A glutamine among small side chains: redesigning a minibinder for YdjA

Near the end of a helix on this target sits a glutamine, a polar side chain in a neighborhood of alanines, methionines and a nearby phenylalanine. A binder that covers this surface has to pack against greasy neighbors and also give that glutamine polar partners. The target is the putative NAD(P)H nitroreductase YdjA from Gammaproteobacteria, and the binder is a 91-residue minibinder built mostly from strands. No binding has been measured here: every structure and every outcome below is computed.

Target sequence: MAFFVIEGEGRERFSAILEQGAIAAGSDDKAIDKARNAPFRAPLIITVVAKCEENHKVPRWEQEMSAGCAVMAMQMAAVAQGFGGIWRSGALTESPVVREAFGCREQDKIVGFLYLGTPQLKASTSINVPDPTPFVTYF

Starting binder sequence: GDNDERRIRLESATITESTSEDGNETIDTTIIVMRFDRINPRGDVRTRYAYINNPDTYRKDDDGDWSLSINVPIYSEDDDGEELIGSFSIS

Here is the predicted structure of the unmutated complex.
């Protein structure tokens, strides 16, 4: 897998890449603006790429899951130190423009953009425990 | 205090590979080091680290089938030194 560190002035370059990806996708002005502004929400963004091997001993989706485990581990480590993180994905991870900027081959996958920083959380006002019935099936 | 600046950085990410003598096991180990700084208004810096040791183990079983085992132990500094704060395993 590969890690791309985006911080400081690198966030401006990432902003331009995301904007170009949104334009190339034919996004409306609101979506383009959202893409351009996204990198400025956190001081650190880590792009994680699953560098998948074709004809590997295990399927590509397991290789992608391994990269996803690394993302989740980094987010948990940040939380343990009193920081916050948001694992972002979506259509821009599939953009040819964005994929090229991160050196993706056809078989590679951007598993996400991990936004890390000081949390700006308001105190949680409630914890709702939903009814699990619609989501749980016993075999 | 509340006036302290806090910084988070990816310090390093390295990948190493090993293969067993019989060729039935390959381990790709990703080591990730994260750095956390706390900077008071006077400019004094206190640094803590977190360590992610992520071995991807590819193993051939007795039936000749390959599987991936993922085990991601996460270590983070606290008042007592480095402590395991979580682990993920898939096999």
């Amino acid at each position: 897998m590969a890690f791309f560190v985006i911080e400081g002035e690198g966030r401006e370059r990432f902003s331009a890449i995301l904007e170009q990806g949104a334009i190339a996708a034919g996004s409306d002005d609101k979506a383009i603006d959202k893409a351009r502004n996204a990198p400025f929400r956190a001081p650190l963004i880590i792009t994680v790429v699953a560098k998948c091997e074709e004809n590997h001993k295990v399927p590509r989706w397991e290789q992608e899951m391994s990269a996803g485990c690394a993302v989740m581990a980094m987010q948990m480590a940040a939380v343990a130190q009193g920081f916050g993180g948001i694992w972002r994905s979506g259509a821009l991870t599939e953009s040819p423009v964005v994929r090229e900027a991160f050196g993706c081959r056809e078989q590679d996958k951007i598993v996400g953009f991990l936004y890390l920083g000081t949390p700006q959380l308001k105190a949680s006002t409630s914890i709702n425990v939903p009814d699990p019935t619609p989501f749980v099936t016993y075999f | 205090g509340d006036n302290d600046e806090r910084r988070i950085r990816l310090e390093s990410a390295t990948i190493t590979e090993s293969t067993s003598e019989d060729g039935n096991e390959t381990i790709d180990t990703t080591i990730i080091v994260m750095r956390f700084d706390r900077i008071n208004p006077r400019g004094d810096v206190r640094t803590r680290y977190a360590y992610i040791n992520n071995p991807d183990t590819y193993r051939k079983d007795d039936d000749g089938d390959w599987s991936l085992s993922i085990n991601v132990p996460i270590y983070s500094e606290d008042d007592d030194g480095e402590e395991l704060i979580g682990s993920f395993s898939i096999s």

The glutamine is Gln81 of the target. In the starting model, the binder's Phe36 and Arg48 pack on it, Ser76 hydrogen-bonds to it, and the backbone of Glu77 does the same. Further along the helix, binder residues Ile52, Ile70 and Ile74 cover the target's Ser66, Cys69, Ala73, Met74 and Met76. Binder strand 1 runs over a second patch, with Ile8 on the target's Leu44, Phe83 and Leu116, and Leu10 on Val5 and Ile46. Each round below changes two or three binder residues and is compared with the template, meaning the best design so far.

The first round combines Arg6 to Ser, in a loop, with Arg38 to Tyr, on strand 2. This variant is predicted to keep roughly the affinity of the template, which stays as it was. Arg6 hydrogen-bonds to the backbone of the target's Gly82 and packs on Phe83; Ser6 keeps only the packing. Arg38 has no steady contact, while Tyr38 hydrogen-bonds to both the side chain and backbone of Gln81 and packs on Phe83. One polar contact lost and others gained may roughly cancel.

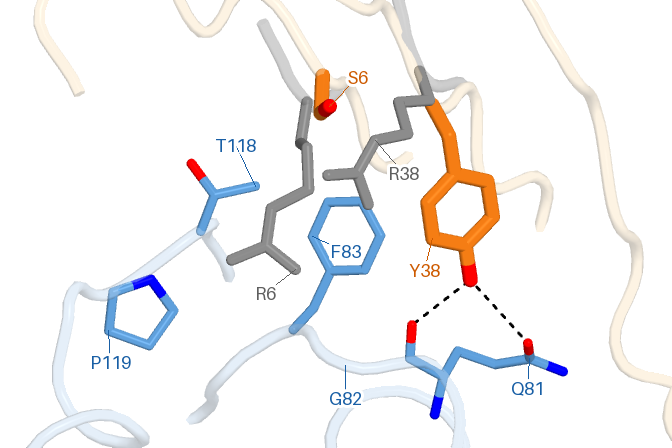
Arg6 to Ser and Arg38 to Tyr beside target residues Gln81, Gly82 and Phe83, with the old side chains gray, the new ones orange and the target's residues blue. Dashes in these pictures mark polar contacts in a single prediction; only those that persist from model to model count as bonds in the text.

Next come Phe36 to Leu, on strand 2, and Asn54 to Asp, on strand 3. The complex with this variant is predicted to bind far less tightly than the template, so neither substitution is kept. Phe36 packs on the target's Ala78, Gln81 and Phe83, while Asn54 only brushes Met1, Ser66 and Ala70. The model gives no reliable pose for the variant, so its new contacts are unknown. Leucine's smaller, non-aromatic side chain may cover Phe83 less well, but the pair cannot be separated.

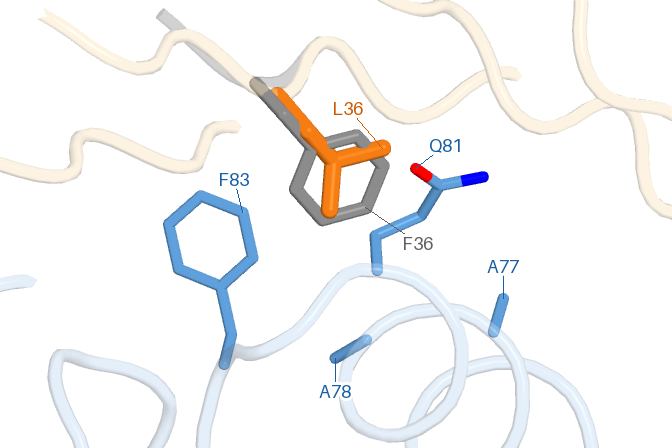
Phe36 to Leu near target residues Ala78, Gln81 and Phe83.

This round pairs Ile8 to Trp, on strand 1, with Met34 to Phe, on strand 2. The predicted outcome is a strongly destabilized complex, and the template stands. Ile8 packs on the target's Leu44, Phe83 and Leu116, and Met34 packs on Met74. Again the variant has no trustworthy pose. Both new side chains are bulky aromatics, and the space around either residue may be too small for them.

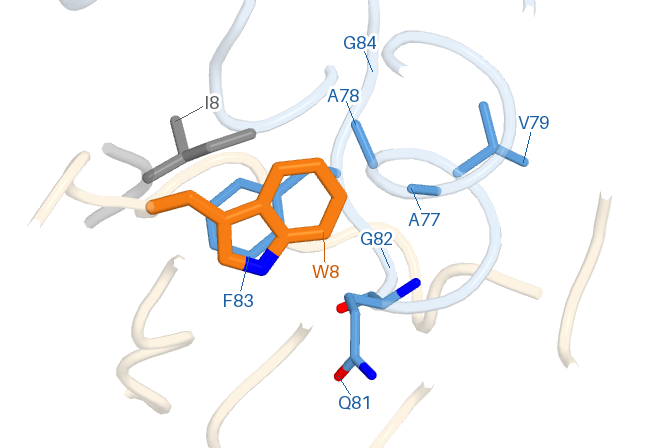
Ile8 to Trp, laid onto the earlier design's pose, near target residues Ala78, Gln81 and Phe83.

In the event of Tyr58 to Phe, on strand 3, together with Ile70 to Val, on strand 4, affinity for the target will probably decrease, according to the prediction. The template is unchanged. Tyr58 packs on the target's His56 and Val58, and Ile70 packs on Ser66 and Cys69. Phenylalanine drops a hydroxyl and valine is slightly smaller than isoleucine. Without a dependable pose for the variant, the contacts don't show which loss matters.

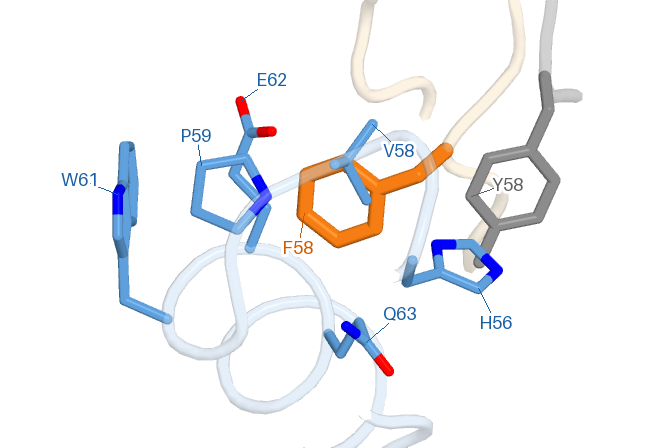
Tyr58 to Phe, laid onto the earlier design's pose, near target residues His56, Val58 and Glu62.

With Ile8 to Tyr and Ile70 to Asn in place, the target is predicted to be engaged far worse than by the template, which is retained. The starting contacts are those already described: Ile8 on Leu44, Phe83 and Leu116, Ile70 on Ser66 and Cys69. The variant's own contacts can't be modelled with confidence. Both substitutions put polar groups where the template has purely greasy side chains, a plausible reason for the drop, though the two effects remain mixed.

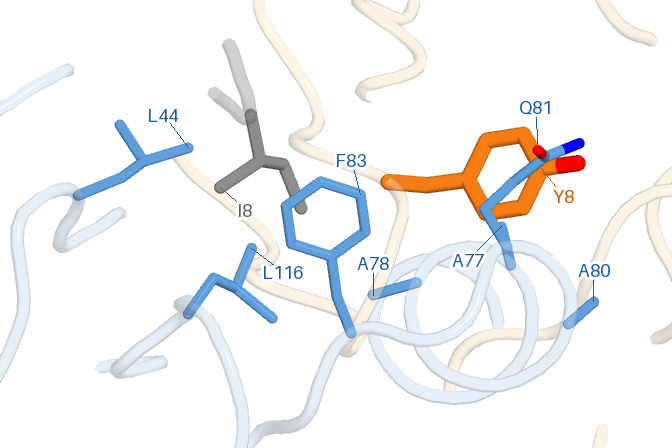
Ile8 to Tyr, laid onto the earlier design's pose, near target residues Leu44, Phe83 and Leu116.

Leu10 to Val, on strand 1, and Ser67 to Ala, on strand 4, together render the binder less potent in the predictions, and they are set aside. Leu10 packs on the target's Val5 and Ile46; Ser67 merely grazes Val58. There is no firm pose to show what replaces these contacts. Valine is smaller than leucine, so it may fill the space beside Val5 and Ile46 less completely.

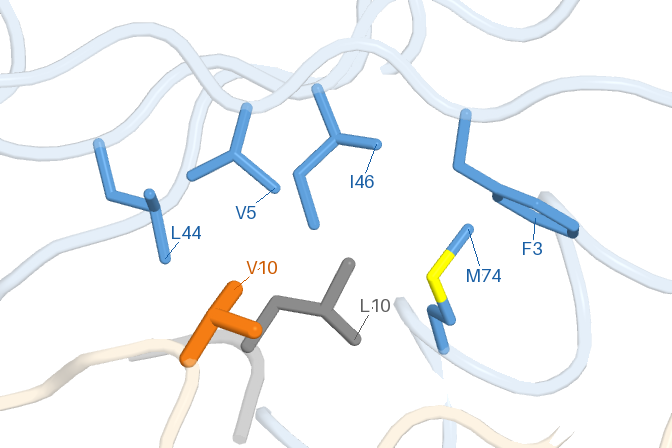
Leu10 to Val near target residues Val5, Leu44 and Ile46.

Three substitutions arrive together here: Ile15 to Glu on strand 1, Asn54 to Val on strand 3, and Gly86 to Ala on strand 5. The variant is predicted to gain affinity for the target, and all three are carried into a new template. Ile15 packs on the target's Met1, whereas Glu15 hydrogen-bonds to that residue's backbone. Asn54 only brushes the target; Val54 packs on Ala70. Ala86 lightly touches Met76, where glycine has no steady contact. Greasy valine probably suits Ala70 better than polar asparagine, but the gain belongs to the trio.

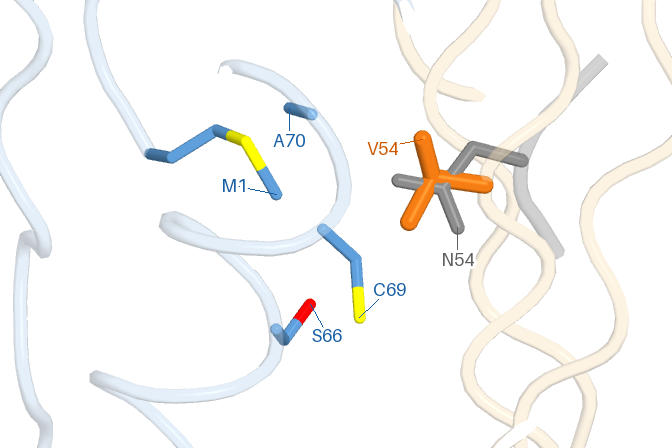
Asn54 to Val near target residues Met1, Ser66 and Ala70.

From the new template, Ile52 to Phe, on strand 3, is joined by Val72 to Ile, on strand 4. The complex is predicted to bind less tightly than the template, which holds its place. Ile52 packs on the target's Ala73 and Met74, and Val72 brushes Cys69 and Ala73. Both substitutions add bulk against the same stretch of helix, which may leave too little room. With no reliable pose for the variant, that remains a guess.

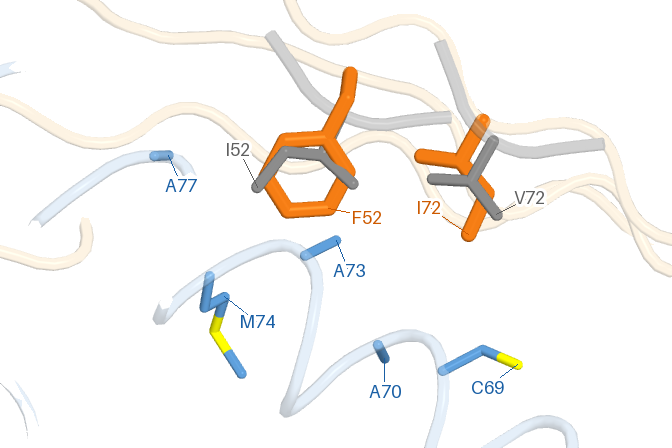
Ile52 to Phe and Val72 to Ile near target residues Cys69, Ala73 and Met74.

Asp56 to Phe, on strand 3, and Leu68 to Ala, on strand 4, come next. The predicted outcome is a destabilized complex, and the template remains. Asp56 hydrogen-bonds to the target's Ser66; Phe56 instead packs on Glu62 and Ser66. Leu68 packs on Val58 and Glu62, but Ala68 only skims Glu62. Packing by Arg48 on Gln81, Tyr58 on Lys57 and Ile70 on Ser66 also disappears. A lost hydrogen bond and a shrunken side chain both fit the result.

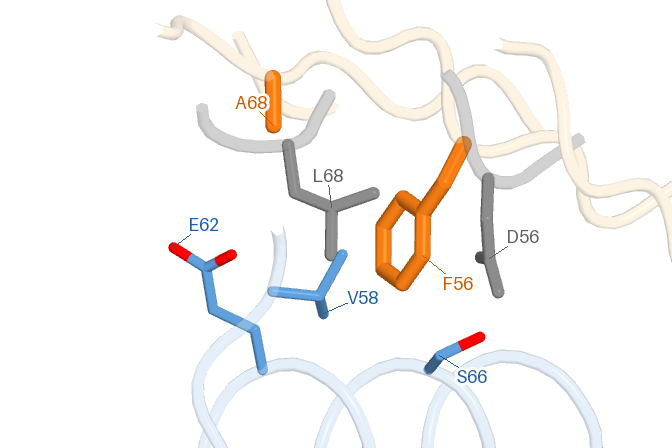
Asp56 to Phe and Leu68 to Ala near target residues Val58, Glu62 and Ser66.

In the event of Ile8 to Val, on strand 1, plus Ile74 to Thr, on strand 4, affinity will probably decrease, the prediction says, so neither is adopted. Val8 still packs on the target's Leu44, Phe83 and Leu116. Ile74, which packs on Ala73, Met76 and Ala77, becomes a threonine that just touches Gln81. Contacts from Ile32 to Ala70 and from Phe88 to Cys69 and Ala73 vanish too. The contact changes point toward position 74, where threonine is more polar, but do not prove it.

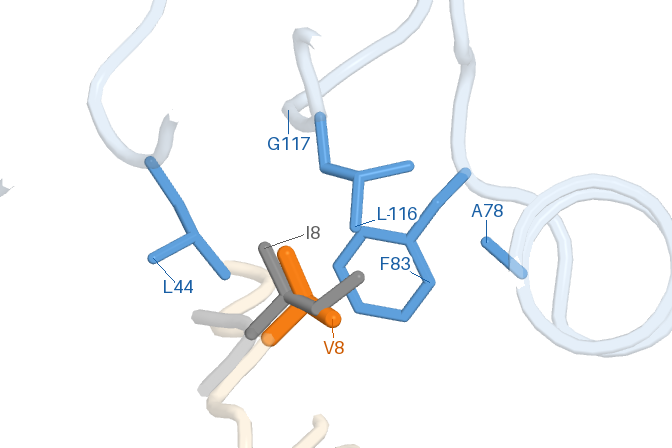
Ile8 to Val near target residues Leu44, Phe83 and Leu116.

With Arg48 to Phe, on strand 3, and Ile74 to Phe, on strand 4, in place, the target is predicted to be engaged worse than by the template, which stays. Phe48 still packs on Gln81, as Arg48 does. Phe74 keeps Ala77 but trades Ala73 and Met76 for Ala80 and Gln81. Elsewhere, Asp56 loses its hydrogen bond to Ser66, while Val54 gains packing on Met1. The larger ring at position 74 may disturb its surroundings.

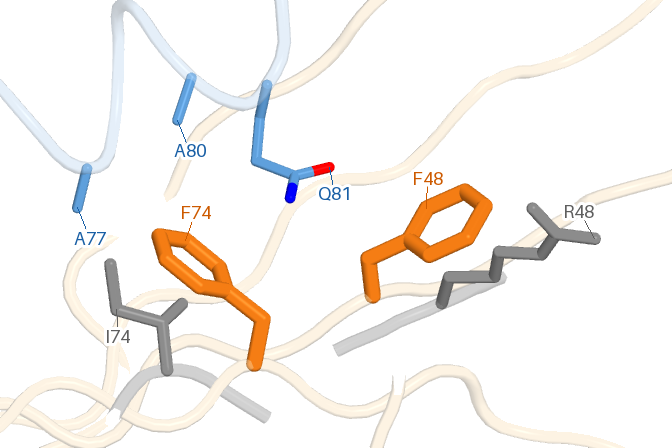
Arg48 to Phe and Ile74 to Phe, with the old binder laid onto the new pose, near target residues Ala77, Ala80 and Gln81.

Phe36 to Ile and Asp37 to Tyr, both on strand 2, combine with Tyr49 to Asn on strand 3. This trio is predicted to render the binder less potent, and the template is kept. Ile36 still packs on the target's Gln81 and Phe83 but loses Ala78. Asp37 and Tyr49 only graze the target, and their replacements have no steady contact. Ile8 loses Leu44 and Leu116, even as Arg9 gains a salt bridge with Glu7. Isoleucine's smaller, non-aromatic side chain may again be a poorer match for this spot.

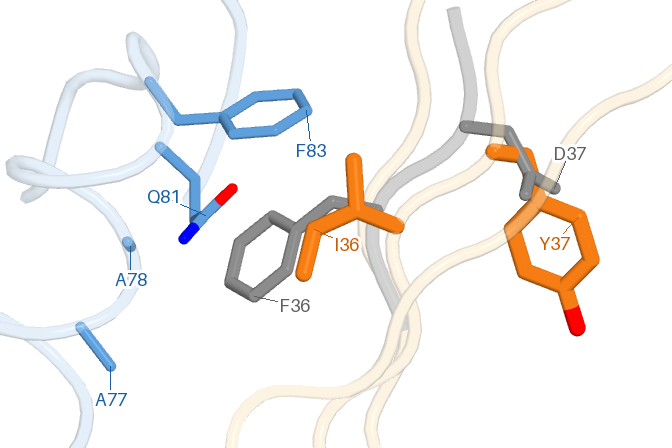
Phe36 to Ile and Asp37 to Tyr near target residues Ala78, Gln81 and Phe83.

This round takes Leu68 to Phe, on strand 4, with Phe88 to Glu, on strand 5. The variant is predicted to lose affinity for the target and is dropped. Leu68 packs on Val58 and Glu62, while Phe68 moves to Ser66 and Cys69. Phe88 packs on Cys69, Ala73 and Met76; Glu88 has no steady contact. Putting a charge in place of that greasy contact is a likely cost, but the whole pose shifts, so the blame can't be assigned neatly.

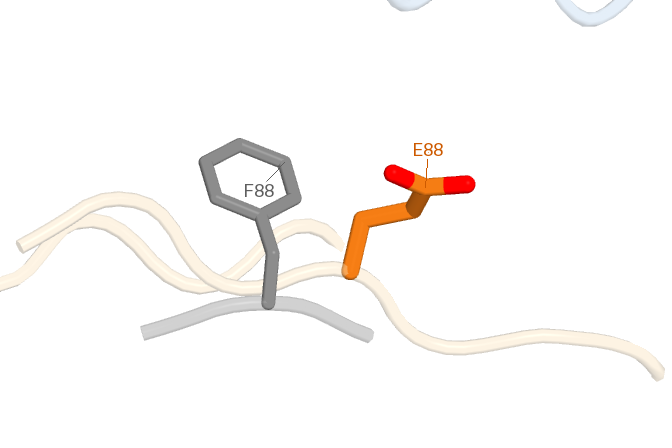
Phe88 to Glu, with the old binder laid onto the new pose and no target residue close enough to be drawn.

Arg6 to Ser and Arg38 to Tyr return, now on the newer template. The complex is predicted to bind more tightly than the template, and both substitutions are carried forward. As before, Ser6 keeps its packing on Phe83 but gives up the hydrogen bond to Gly82's backbone. Tyr38 hydrogen-bonds to the side chain and backbone of Gln81, and now packs on Gln81 as well as Phe83. A side chain both aromatic and polar suits this pair of neighbors. Why the same substitutions matter more here than in the original design is not clear from the contacts.

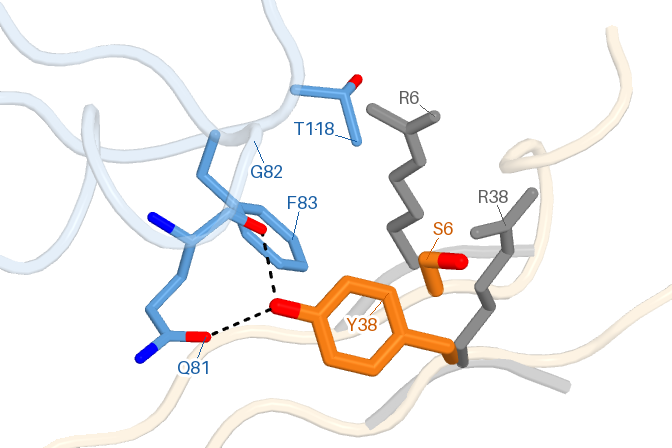
Arg6 to Ser and Arg38 to Tyr near target residues Gln81, Gly82 and Phe83.

Two prolines change in this round: Pro55 to Ile on strand 3 and Pro73 to Ala on strand 4. The predicted outcome is a much more stable complex, and both join the template. Yet none of the four side chains has a steady target contact. Nearby, Ile70 gains Met65 and Glu77's backbone gains a hydrogen bond to Gln81, while three packing contacts vanish. The contacts don't explain so large an effect. It may lie in the binder's own fold, since proline lacks the backbone NH that strands commonly use for pairing.

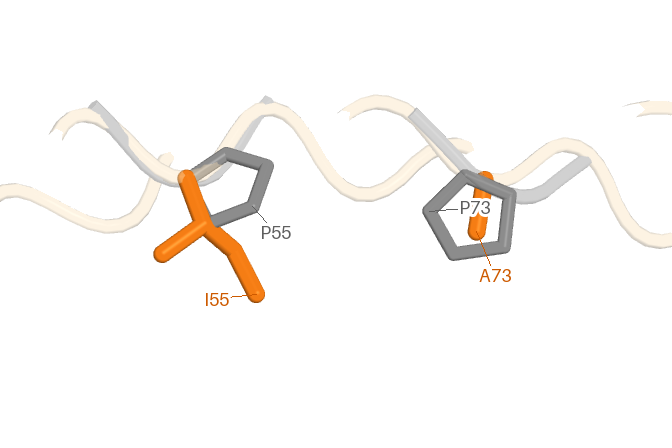
Pro55 to Ile and Pro73 to Ala, with no target residue close enough to be drawn.

In the event of Val45 to Thr on strand 3, Asn71 to Asp on strand 4 and Glu82 to Tyr on strand 5, affinity will probably stay about where it is, by prediction. The template is not replaced. None of these positions has a steady target contact before or after, which fits the small effect. The one difference is that Val72 now packs on Cys69.

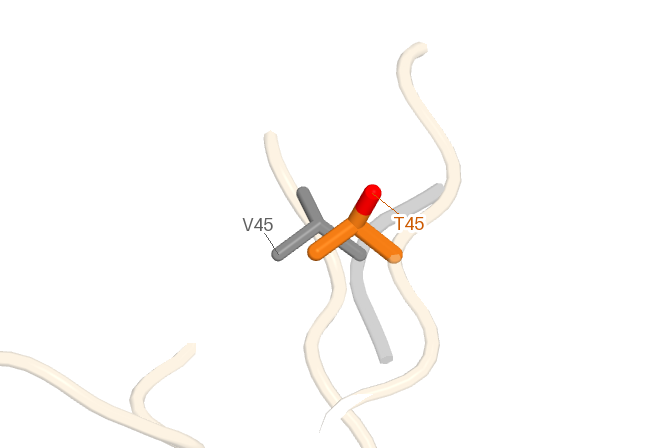
Val45 to Thr, with no target residue close enough to be drawn.

The best design is therefore the one with seven substitutions: Arg6 to Ser, Ile15 to Glu, Arg38 to Tyr, Asn54 to Val, Pro55 to Ile, Pro73 to Ala and Gly86 to Ala. It is predicted to bind far better than the start.

Final binder sequence: GDNDESRIRLESATETESTSEDGNETIDTTIIVMRFDYINPRGDVRTRYAYINVIDTYRKDDDGDWSLSINVAIYSEDDDGEELIASFSIS

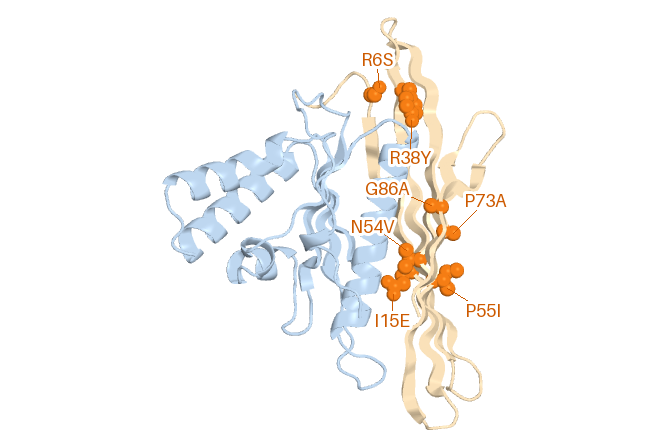
The whole final complex, with the target pale blue, the binder pale orange, and the side chains that differ from the start as orange spheres.

What does this target want from a binder? Along its helix, from Ser66 to Ala77, the predictions favor medium-sized greasy side chains: isoleucine at binder positions 52, 70 and 74, with valine at 54. Leucine at 68 serves the neighboring Val58 and Glu62. Larger or smaller replacements at 68, and phenylalanine or threonine at 74, all came in variants that scored lower. Over the second patch, the predictions favor Ile8 and Leu10; valine, tyrosine and tryptophan at position 8 each appeared in a weaker variant.

Around Gln81 and Phe83, they favor aromatics: Phe36, which neither leucine nor isoleucine matched, and Tyr38, which adds hydrogen bonds. At the edges, polar partners have a place, with Asp56 for Ser66 and Glu15 for the backbone of Met1. What to avoid, on this evidence, is extra bulk against the helix, polar or charged groups in its greasy contacts, and prolines at strand positions 55 and 73. Since every round changed several residues at once, these are leanings about positions rather than proven single effects.